# A helical minibinder against a Pseudomonas immunity protein

The surface this binder covers is a mostly helical patch on an immunity protein from Pseudomonas. Toward one end, an aspartate and an arginine offer charged partners. Toward the other, a phenylalanine and a leucine lead into a glycine-rich stretch where side chains can lie close to the backbone.

Target sequence: MNHIKDIIINESIADVLTALAPISSQPRIDRLYTSYRFEALGTGELWNTYEKLIIDGVLARDERGRATKGPNWKEPDFITQEKYSLTEE

Starting binder, 89 residues: SLEEKMRELERKLMKIVEEYKKKAGPKFRIFLDSFKRQISGMVEEMIEKKNLKGLVDYFKEITEKMYKYFGEEAKELYEKLMKVIEEFE

Predicted structure:
């Protein structure tokens, strides 16, 4: 799957986290940004945005501290518009 | 054993990173928290894959990116981390 790099580079941090945080661990997300958009880590913007999404109810934490969909969660536009989807069959 | 080597590398790197996290400025500390998560996650993955070379190569990559981005603030940490990582080549 070659689209993950383009998603990290082109989409807002908020949209990427909204899509990925409920289904991917923090260290996997860390590795993606380390690989493709290191400045998001270096400025602190990546994980500051994560905390804002929790505060805004877009994401939530389960009892083990893992991210889940929050009450205000909404699928980001790049997914609903199938910006990166391949034609099936 | 290969697993024992990877866990030893993990312990040495964690000790160094935690030491510098205590004196790091706010943005560098956020990155160092990310770095710690990545150390843990990558060690578990590479133990499963039995891939010490991949582990060493990844730790070199993230350490070099850290130094490139943070510059002088990261120089001493960079030197200590690379010295340890090279022991496991």
């Amino acid at each position: 799957m070659n689209h993950i790099k383009d998603i990290i580079i082109n989409e807002s941090i908020a949209d990427v986290l909204t899509a990925l945080a409920p289904i991917s661990s923090q260290p996997r997300i860390d590795r993606l940004y380390t690989s493709y958009r290191f400045e998001a880590l270096g400025t602190g913007e990546l994980w500051n945005t994560y905390e804002k999404l929790i505060i805004d109810g877009v994401l939530a934490r389960d009892e083990r501290g893992r991210a889940t969909k929050g009450p205000n969660w909404k699928e980001p536009d790049f997914i609903t518009q199938e910006k990166y989807s391949l034609t099936e069959e | 054993s290969l697993e024992e080597k990877m866990r030893e590398l993990e312990r040495k790197l964690m000790k160094i990173v935690e030491e510098y996290k205590k004196k790091a400025g706010p943005k560098f500390r956020i990155f160092l928290d990310s770095f710690k998560r990545q150390i843990s996650g990558m060690v578990e993955e590479m133990i499963e894959k039995k891939n010490l070379k991949g582990l060493v190569d990844y730790f070199k990559e993230i350490t070099e990116k850290m130094y490139k981005y943070f510059g002088e603030e990261a120089k001493e940490l960079y030197e200590k981390l690379m010295k340890v990582i090279e022991e496991f080549e």

The binder meets this patch with its second and third helices, which run from the target's Asp30 and Arg31, past Thr34, to Phe38 and Gly42. Every substitution below is in the binder, and each mutant is compared with the baseline, the best design so far. All structures and binding effects are computed, not measured.

## Helix 2 along the patch

The first mutant combines Ile30→Val and Glu45→Met. Ile30 rests on target Gly44, while Glu45 forms a salt bridge with target Arg31. The bottom line is that predicted binding is about the same, and the baseline stays. Both new side chains only graze those partners, suggesting that neither original contact is essential.

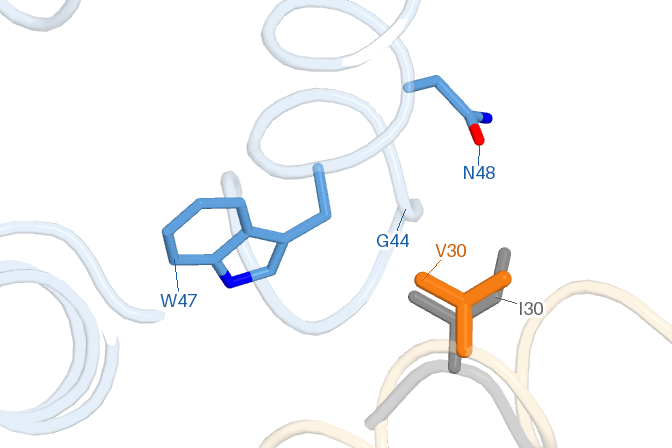
Ile30→Val beside target Gly44, Trp47 and Asn48, with the old side chain gray, the new one orange and target residues blue. Throughout, dashed lines are the polar contacts of just the one model drawn; the text counts only contacts that most of the models share.

Phe31→Leu replaces a ring that lies against target Phe38. Compared with the baseline, the prediction is worse. Leucine touches both Phe38 and Leu41 of the target, so the loss may reflect a poorer fit than ring against ring.

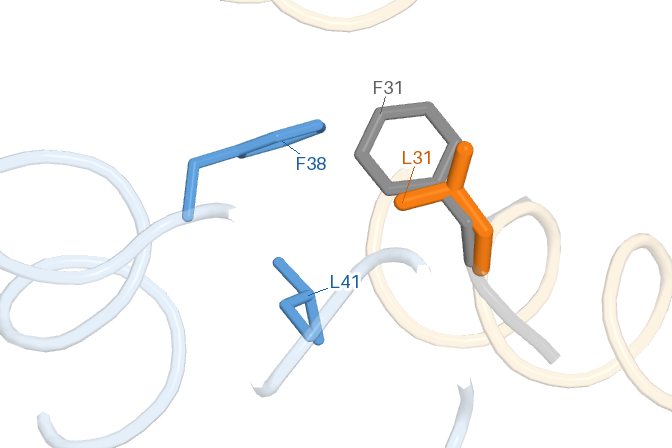
Phe31→Leu with target Phe38 and Leu41.

Next come Arg37→Val and Gln38→Trp. Arg37 touches target Gln26 and Pro27 and pairs with Asp30; Gln38 lies over target Asp30 and Arg31 and hydrogen-bonds to Thr34. The predicted outcome for target engagement is a large loss. The mutant cannot be reliably placed on the target. Lost polar bonds and tryptophan's bulk are both plausible causes.

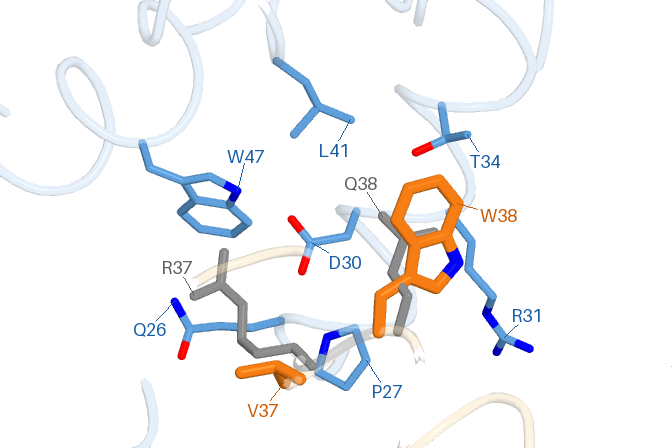
Arg37→Val and Gln38→Trp laid onto the earlier design's pose, near target Gln26, Pro27, Asp30, Arg31 and Thr34.

## Around target Phe38

Lys65→Asp alters a helix 3 residue that hydrogen-bonds to the backbone of target Thr34 and Ser35 and leans on Phe38. The upshot is far poorer predicted binding, with no dependable bound arrangement. Aspartate is short and cannot donate those hydrogen bonds, so it probably does neither of lysine's jobs.

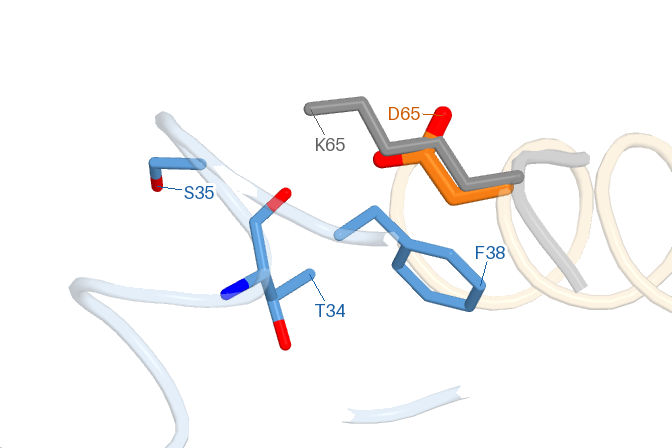
Lys65→Asp laid onto the earlier design's pose, with target Thr34, Ser35 and Phe38.

Phe31→Leu returns with Ser34→Asn and Tyr58→Asp. The original residues respectively touch target Phe38, hydrogen-bond to target Asp30 and lie against target Arg31. Relative to the baseline, this mutant is predicted to be far worse. No trustworthy complex emerges. Since Phe31→Leu alone costs less, the other substitutions probably add to the damage.

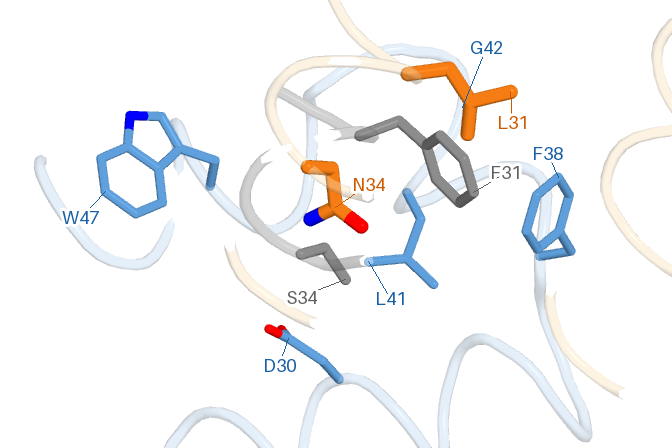
Phe31→Leu and Ser34→Asn near target Asp30, Phe38 and Leu41.

Lys27→Phe changes a helix 2 residue resting on target Thr43. The computed effect on engagement is a loss. Phenylalanine touches the same threonine, so the contacts do not explain the result.

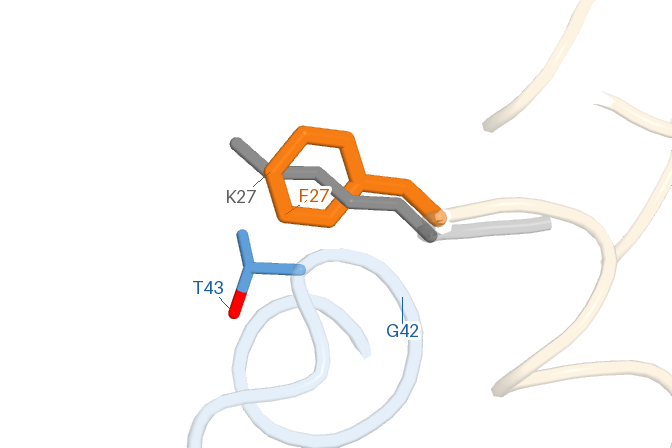
Lys27→Phe beside target Gly42 and Thr43.

Met66→Leu, in helix 3, replaces a side chain that only brushes target Phe38. The verdict is much poorer predicted binding. Leucine brushes it too, leaving no explanation at the interface. Its branched shape may instead disturb packing within the binder.

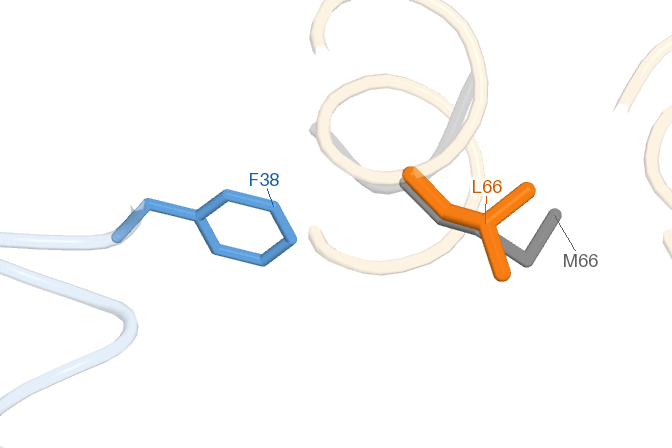
Met66→Leu near target Phe38.

Tyr20→Glu is paired with Tyr69→Phe. Tyr20, in helix 1, has no lasting target contact; Tyr69, in helix 3, covers target Phe38, Glu39 and Gly42. Against the baseline, the prediction is better, and both substitutions are carried forward. Phe69 keeps those contacts and adds target Thr43, while Glu20 stays off the interface. Dropping the hydroxyl may let the ring settle closer, although neither substitution is tested alone.

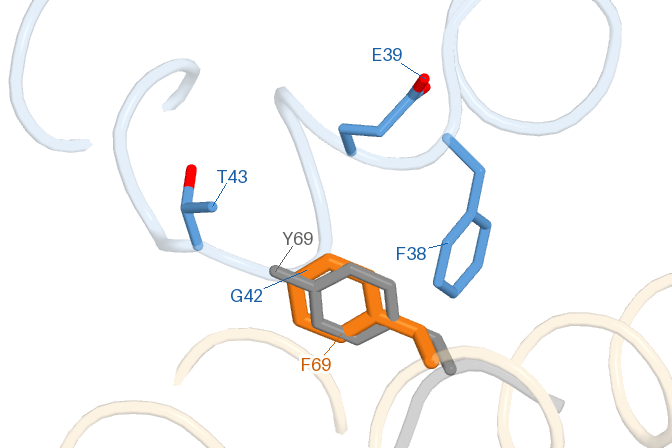
Tyr69→Phe with target Phe38, Glu39, Gly42 and Thr43.

The next mutant carries Phe31→His, Ser34→Thr and Phe69→Met. In the new baseline, both rings touch target Phe38, Phe31 and Ser34 touch target Leu41, and Ser34 bonds to target Asp30. The modelled outcome for engagement is a large loss. His31 gains a hydrogen bond to the backbone of target Gly42, but Thr34 lacks the Asp30 bond and Met69 loses target Glu39. Elsewhere, binder Arg37 loses its salt bridge and binder Lys49 approaches the like-charged target Arg31, suggesting that the whole interface shifts.

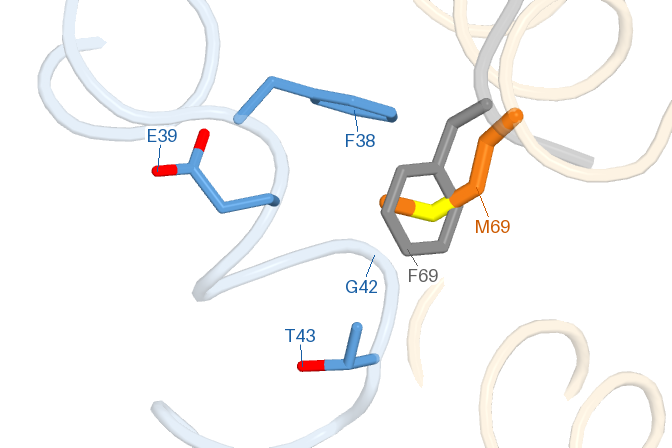
Phe69→Met with target Phe38, Glu39, Gly42 and Thr43.

## Target Asp30, Arg31 and Thr34

Arg37→Tyr and Glu45→Ala replace the salt-bridge partners of target Asp30 and Arg31. The bottom line is far poorer predicted binding. Tyr37 lies against target Pro27 and Trp47, and Ala45 makes no stable contact. Because an earlier mutant tolerates losing Glu45, the arginine is the likelier cause.

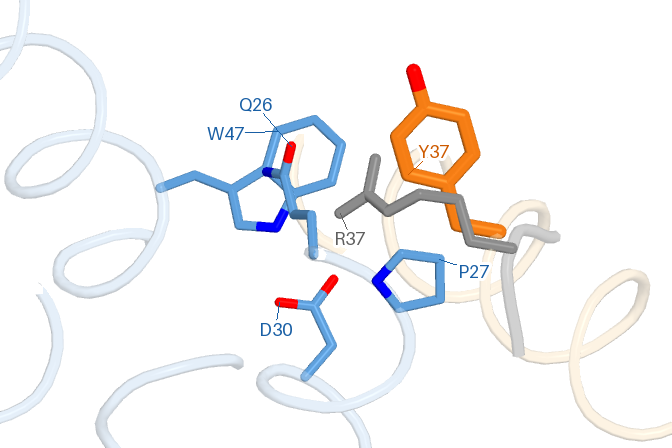
Arg37→Tyr among target Gln26, Pro27, Asp30 and Trp47.

Lys27→Arg, Phe31→Leu and Lys65→Pro come together. Lys27 now only skims target Gly42 and Thr43, Phe31 touches target Phe38 and Leu41, and Lys65 holds the target backbone. Set beside the baseline, the mutant is predicted to be far worse, and its placement is uncertain. Proline cannot supply lysine's hydrogen bonds and may also distort helix 3, though its share of the loss is unknown.

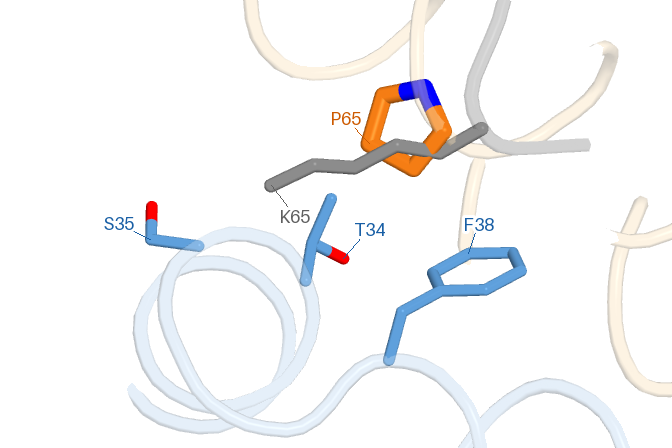
Lys65→Pro with target Thr34, Ser35 and Phe38.

Met42→Leu changes a helix 2 residue lying against target Arg31. The predicted outcome is essentially no change in engagement, so methionine stays. Leucine keeps the contact, presumably because either side chain can cover the arginine's hydrocarbon stem.

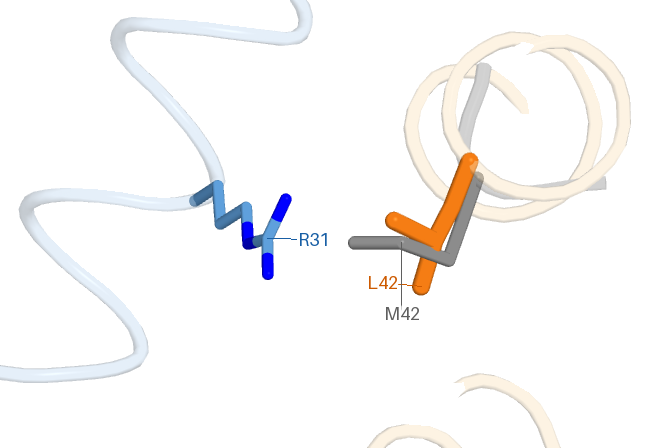
Met42→Leu beside target Arg31.

Ile62→Leu reshapes a helix 3 side chain that presses on target Thr34. The upshot is improved predicted binding, and Leu62 joins the baseline. It only grazes target Thr34 and Phe38, so added contact does not explain the gain. Leucine's greater preference for helices may contribute.

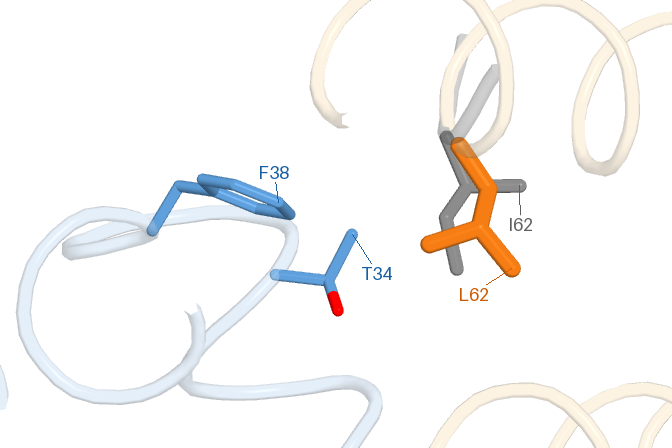
Ile62→Leu near target Thr34 and Phe38.

## The rings facing target Phe38 and Gly42

Phe31→Met and Met42→Trp alter, respectively, the contact with target Phe38 and Leu41 and the one with target Arg31. Versus the baseline, the prediction is roughly equivalent, and neither is kept. Both retain their partners, while binder Ile30 gains contact with target Gly44, and binder Tyr58 and Leu62 with target Thr34. Flexible methionine may fill the ring's place better than leucine does, or tryptophan may offset a loss.

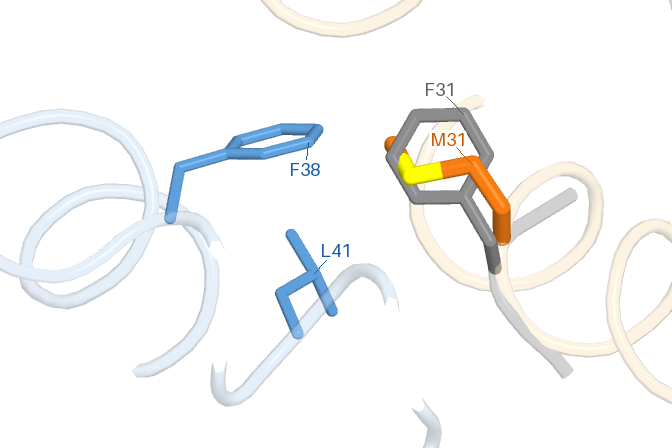
Phe31→Met with target Phe38 and Leu41.

Lys65→Gln is combined with Phe70→Ala. Lys65 now bonds to the backbone of target Thr34 and leans on Phe38, while Phe70 covers target Gly42. The computed result for engagement is a large loss, with no reliable complex. Glutamine may fall short of the backbone, and alanine probably leaves the glycine uncovered; the two effects cannot be separated.

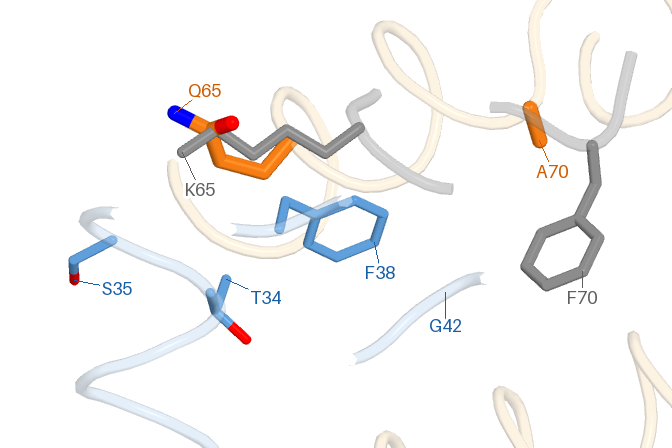
Lys65→Gln and Phe70→Ala with target Thr34, Ser35, Phe38 and Gly42.

Phe69→Thr replaces the ring spanning target Phe38, Glu39, Gly42 and Thr43. The verdict is much poorer predicted binding. Threonine reaches only Phe38 and Gly42, suggesting that this site needs a broad side chain.

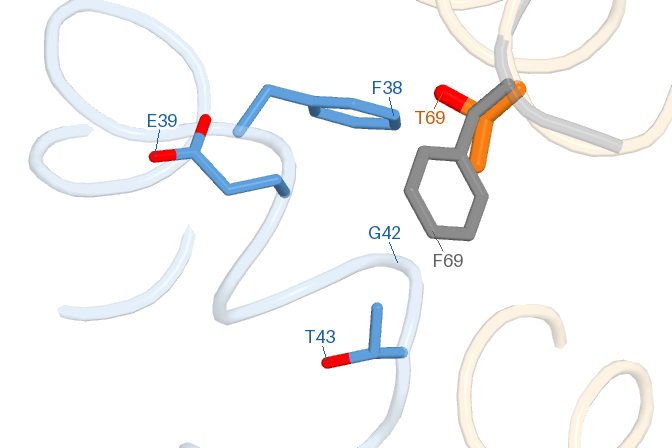
Phe69→Thr with target Phe38, Glu39, Gly42 and Thr43.

## Behind the interface and beside target Arg31

Glu20→Phe, Ile39→Leu and Glu86→Arg fall in helices 1, 2 and 4, at positions without persistent target contact. Against the baseline, the prediction is better, and all three are carried forward. The new residues also stay off the target, but binder Lys27 now rests on target Thr43, and binder Ile30 on target Gly44 and Trp47. Repacking within the binder may adjust helix 2, though no single substitution can be credited.

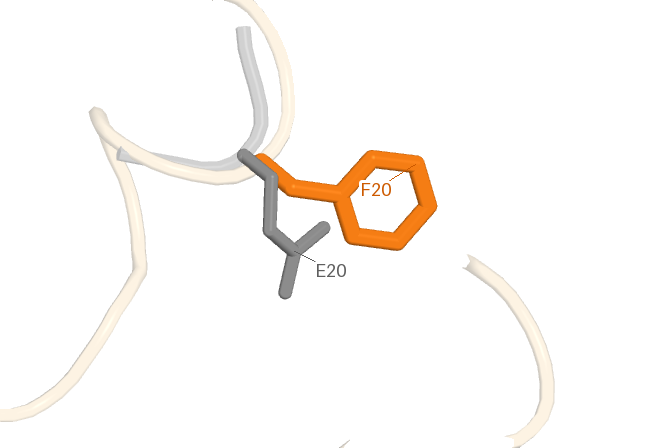
Glu20→Phe, with no target residue close enough to be drawn.

Met42→Leu is tried on this baseline, where methionine still touches target Arg31. The expected effect on engagement is about nil, and the baseline stands. Leucine again keeps the contact, consistent with a tolerant position.

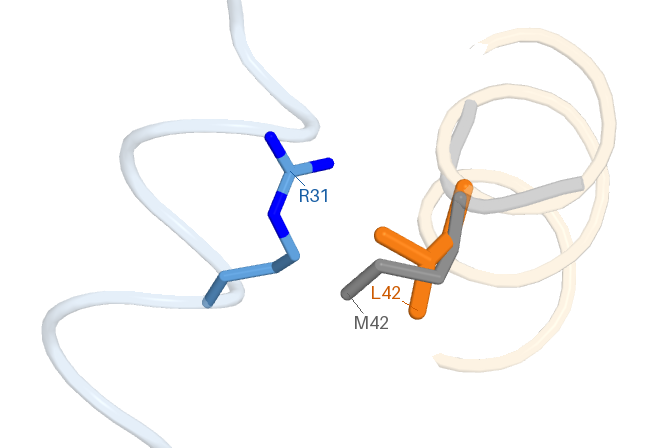
Met42→Leu next to target Arg31.

Phe31→Leu is joined by Gln38→Met and Tyr58→Arg. Phe31 touches target Phe38 and Leu41, Gln38 hydrogen-bonds to target Thr34, and Tyr58 lies against target Arg31. The bottom line is far poorer predicted binding. Leu31 keeps its partners, but Met38 loses the hydrogen bond and Arg58 puts positive charge beside target Arg31. Each substitution may contribute, despite a new hydrogen bond from binder Ser34 to target Trp47.

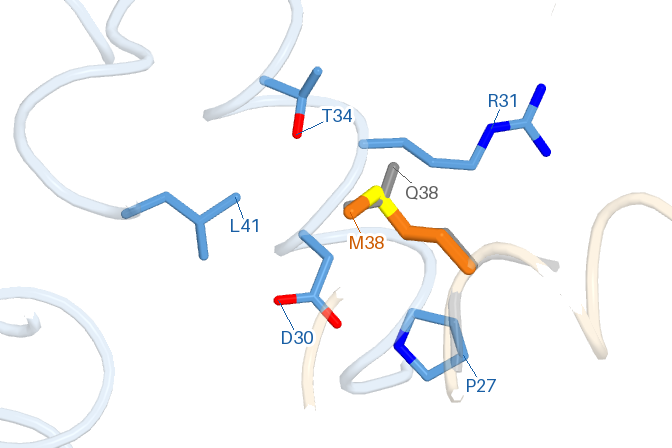
Gln38→Met near target Asp30, Arg31 and Thr34.

## The interface as a whole

The best design carries Tyr20→Phe, Ile39→Leu, Ile62→Leu, Tyr69→Phe and Glu86→Arg. It is predicted to bind far better than the starting design, and its interface is modelled with confidence.

Final binder: SLEEKMRELERKLMKIVEEFKKKAGPKFRIFLDSFKRQLSGMVEEMIEKKNLKGLVDYFKELTEKMYKFFGEEAKELYEKLMKVIREFE

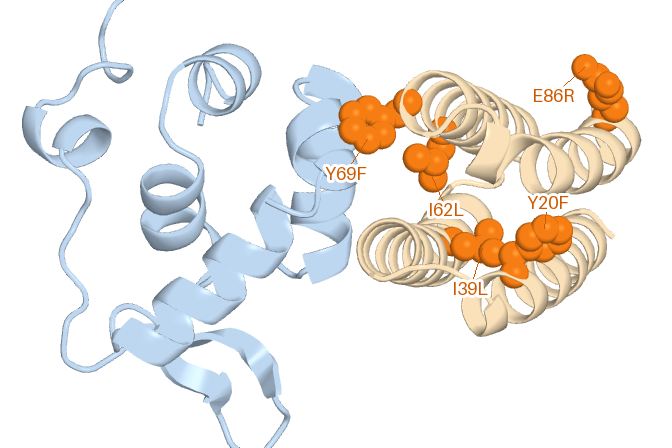
The final complex, with the target pale blue, the binder pale orange and side chains that differ from the start as orange spheres.

Around target Phe38 and Gly42, the predictions favor broad nonpolar side chains: phenylalanine at binder positions 31 and 69, and probably 70. Methionine is tolerated at 31, at least alongside tryptophan at 42. Nearby, they favor Lys65, whose long side chain lies on target Phe38 and donates a hydrogen bond to the target backbone.

At the charged end, they favor binder Arg37 and Ser34 facing target Asp30, Gln38 bonding to target Thr34, and Tyr58 against target Arg31, although this evidence comes from combined substitutions. Binder positions 30, 42 and 45 appear more forgiving. Residues with little target contact matter too, with leucine preferred at 62 and methionine at 66.

The predictions argue against leucine at binder position 31 or 66, phenylalanine at 27, a small side chain at 69, replacing Lys65 or Arg37, and placing positive charge beside target Arg31.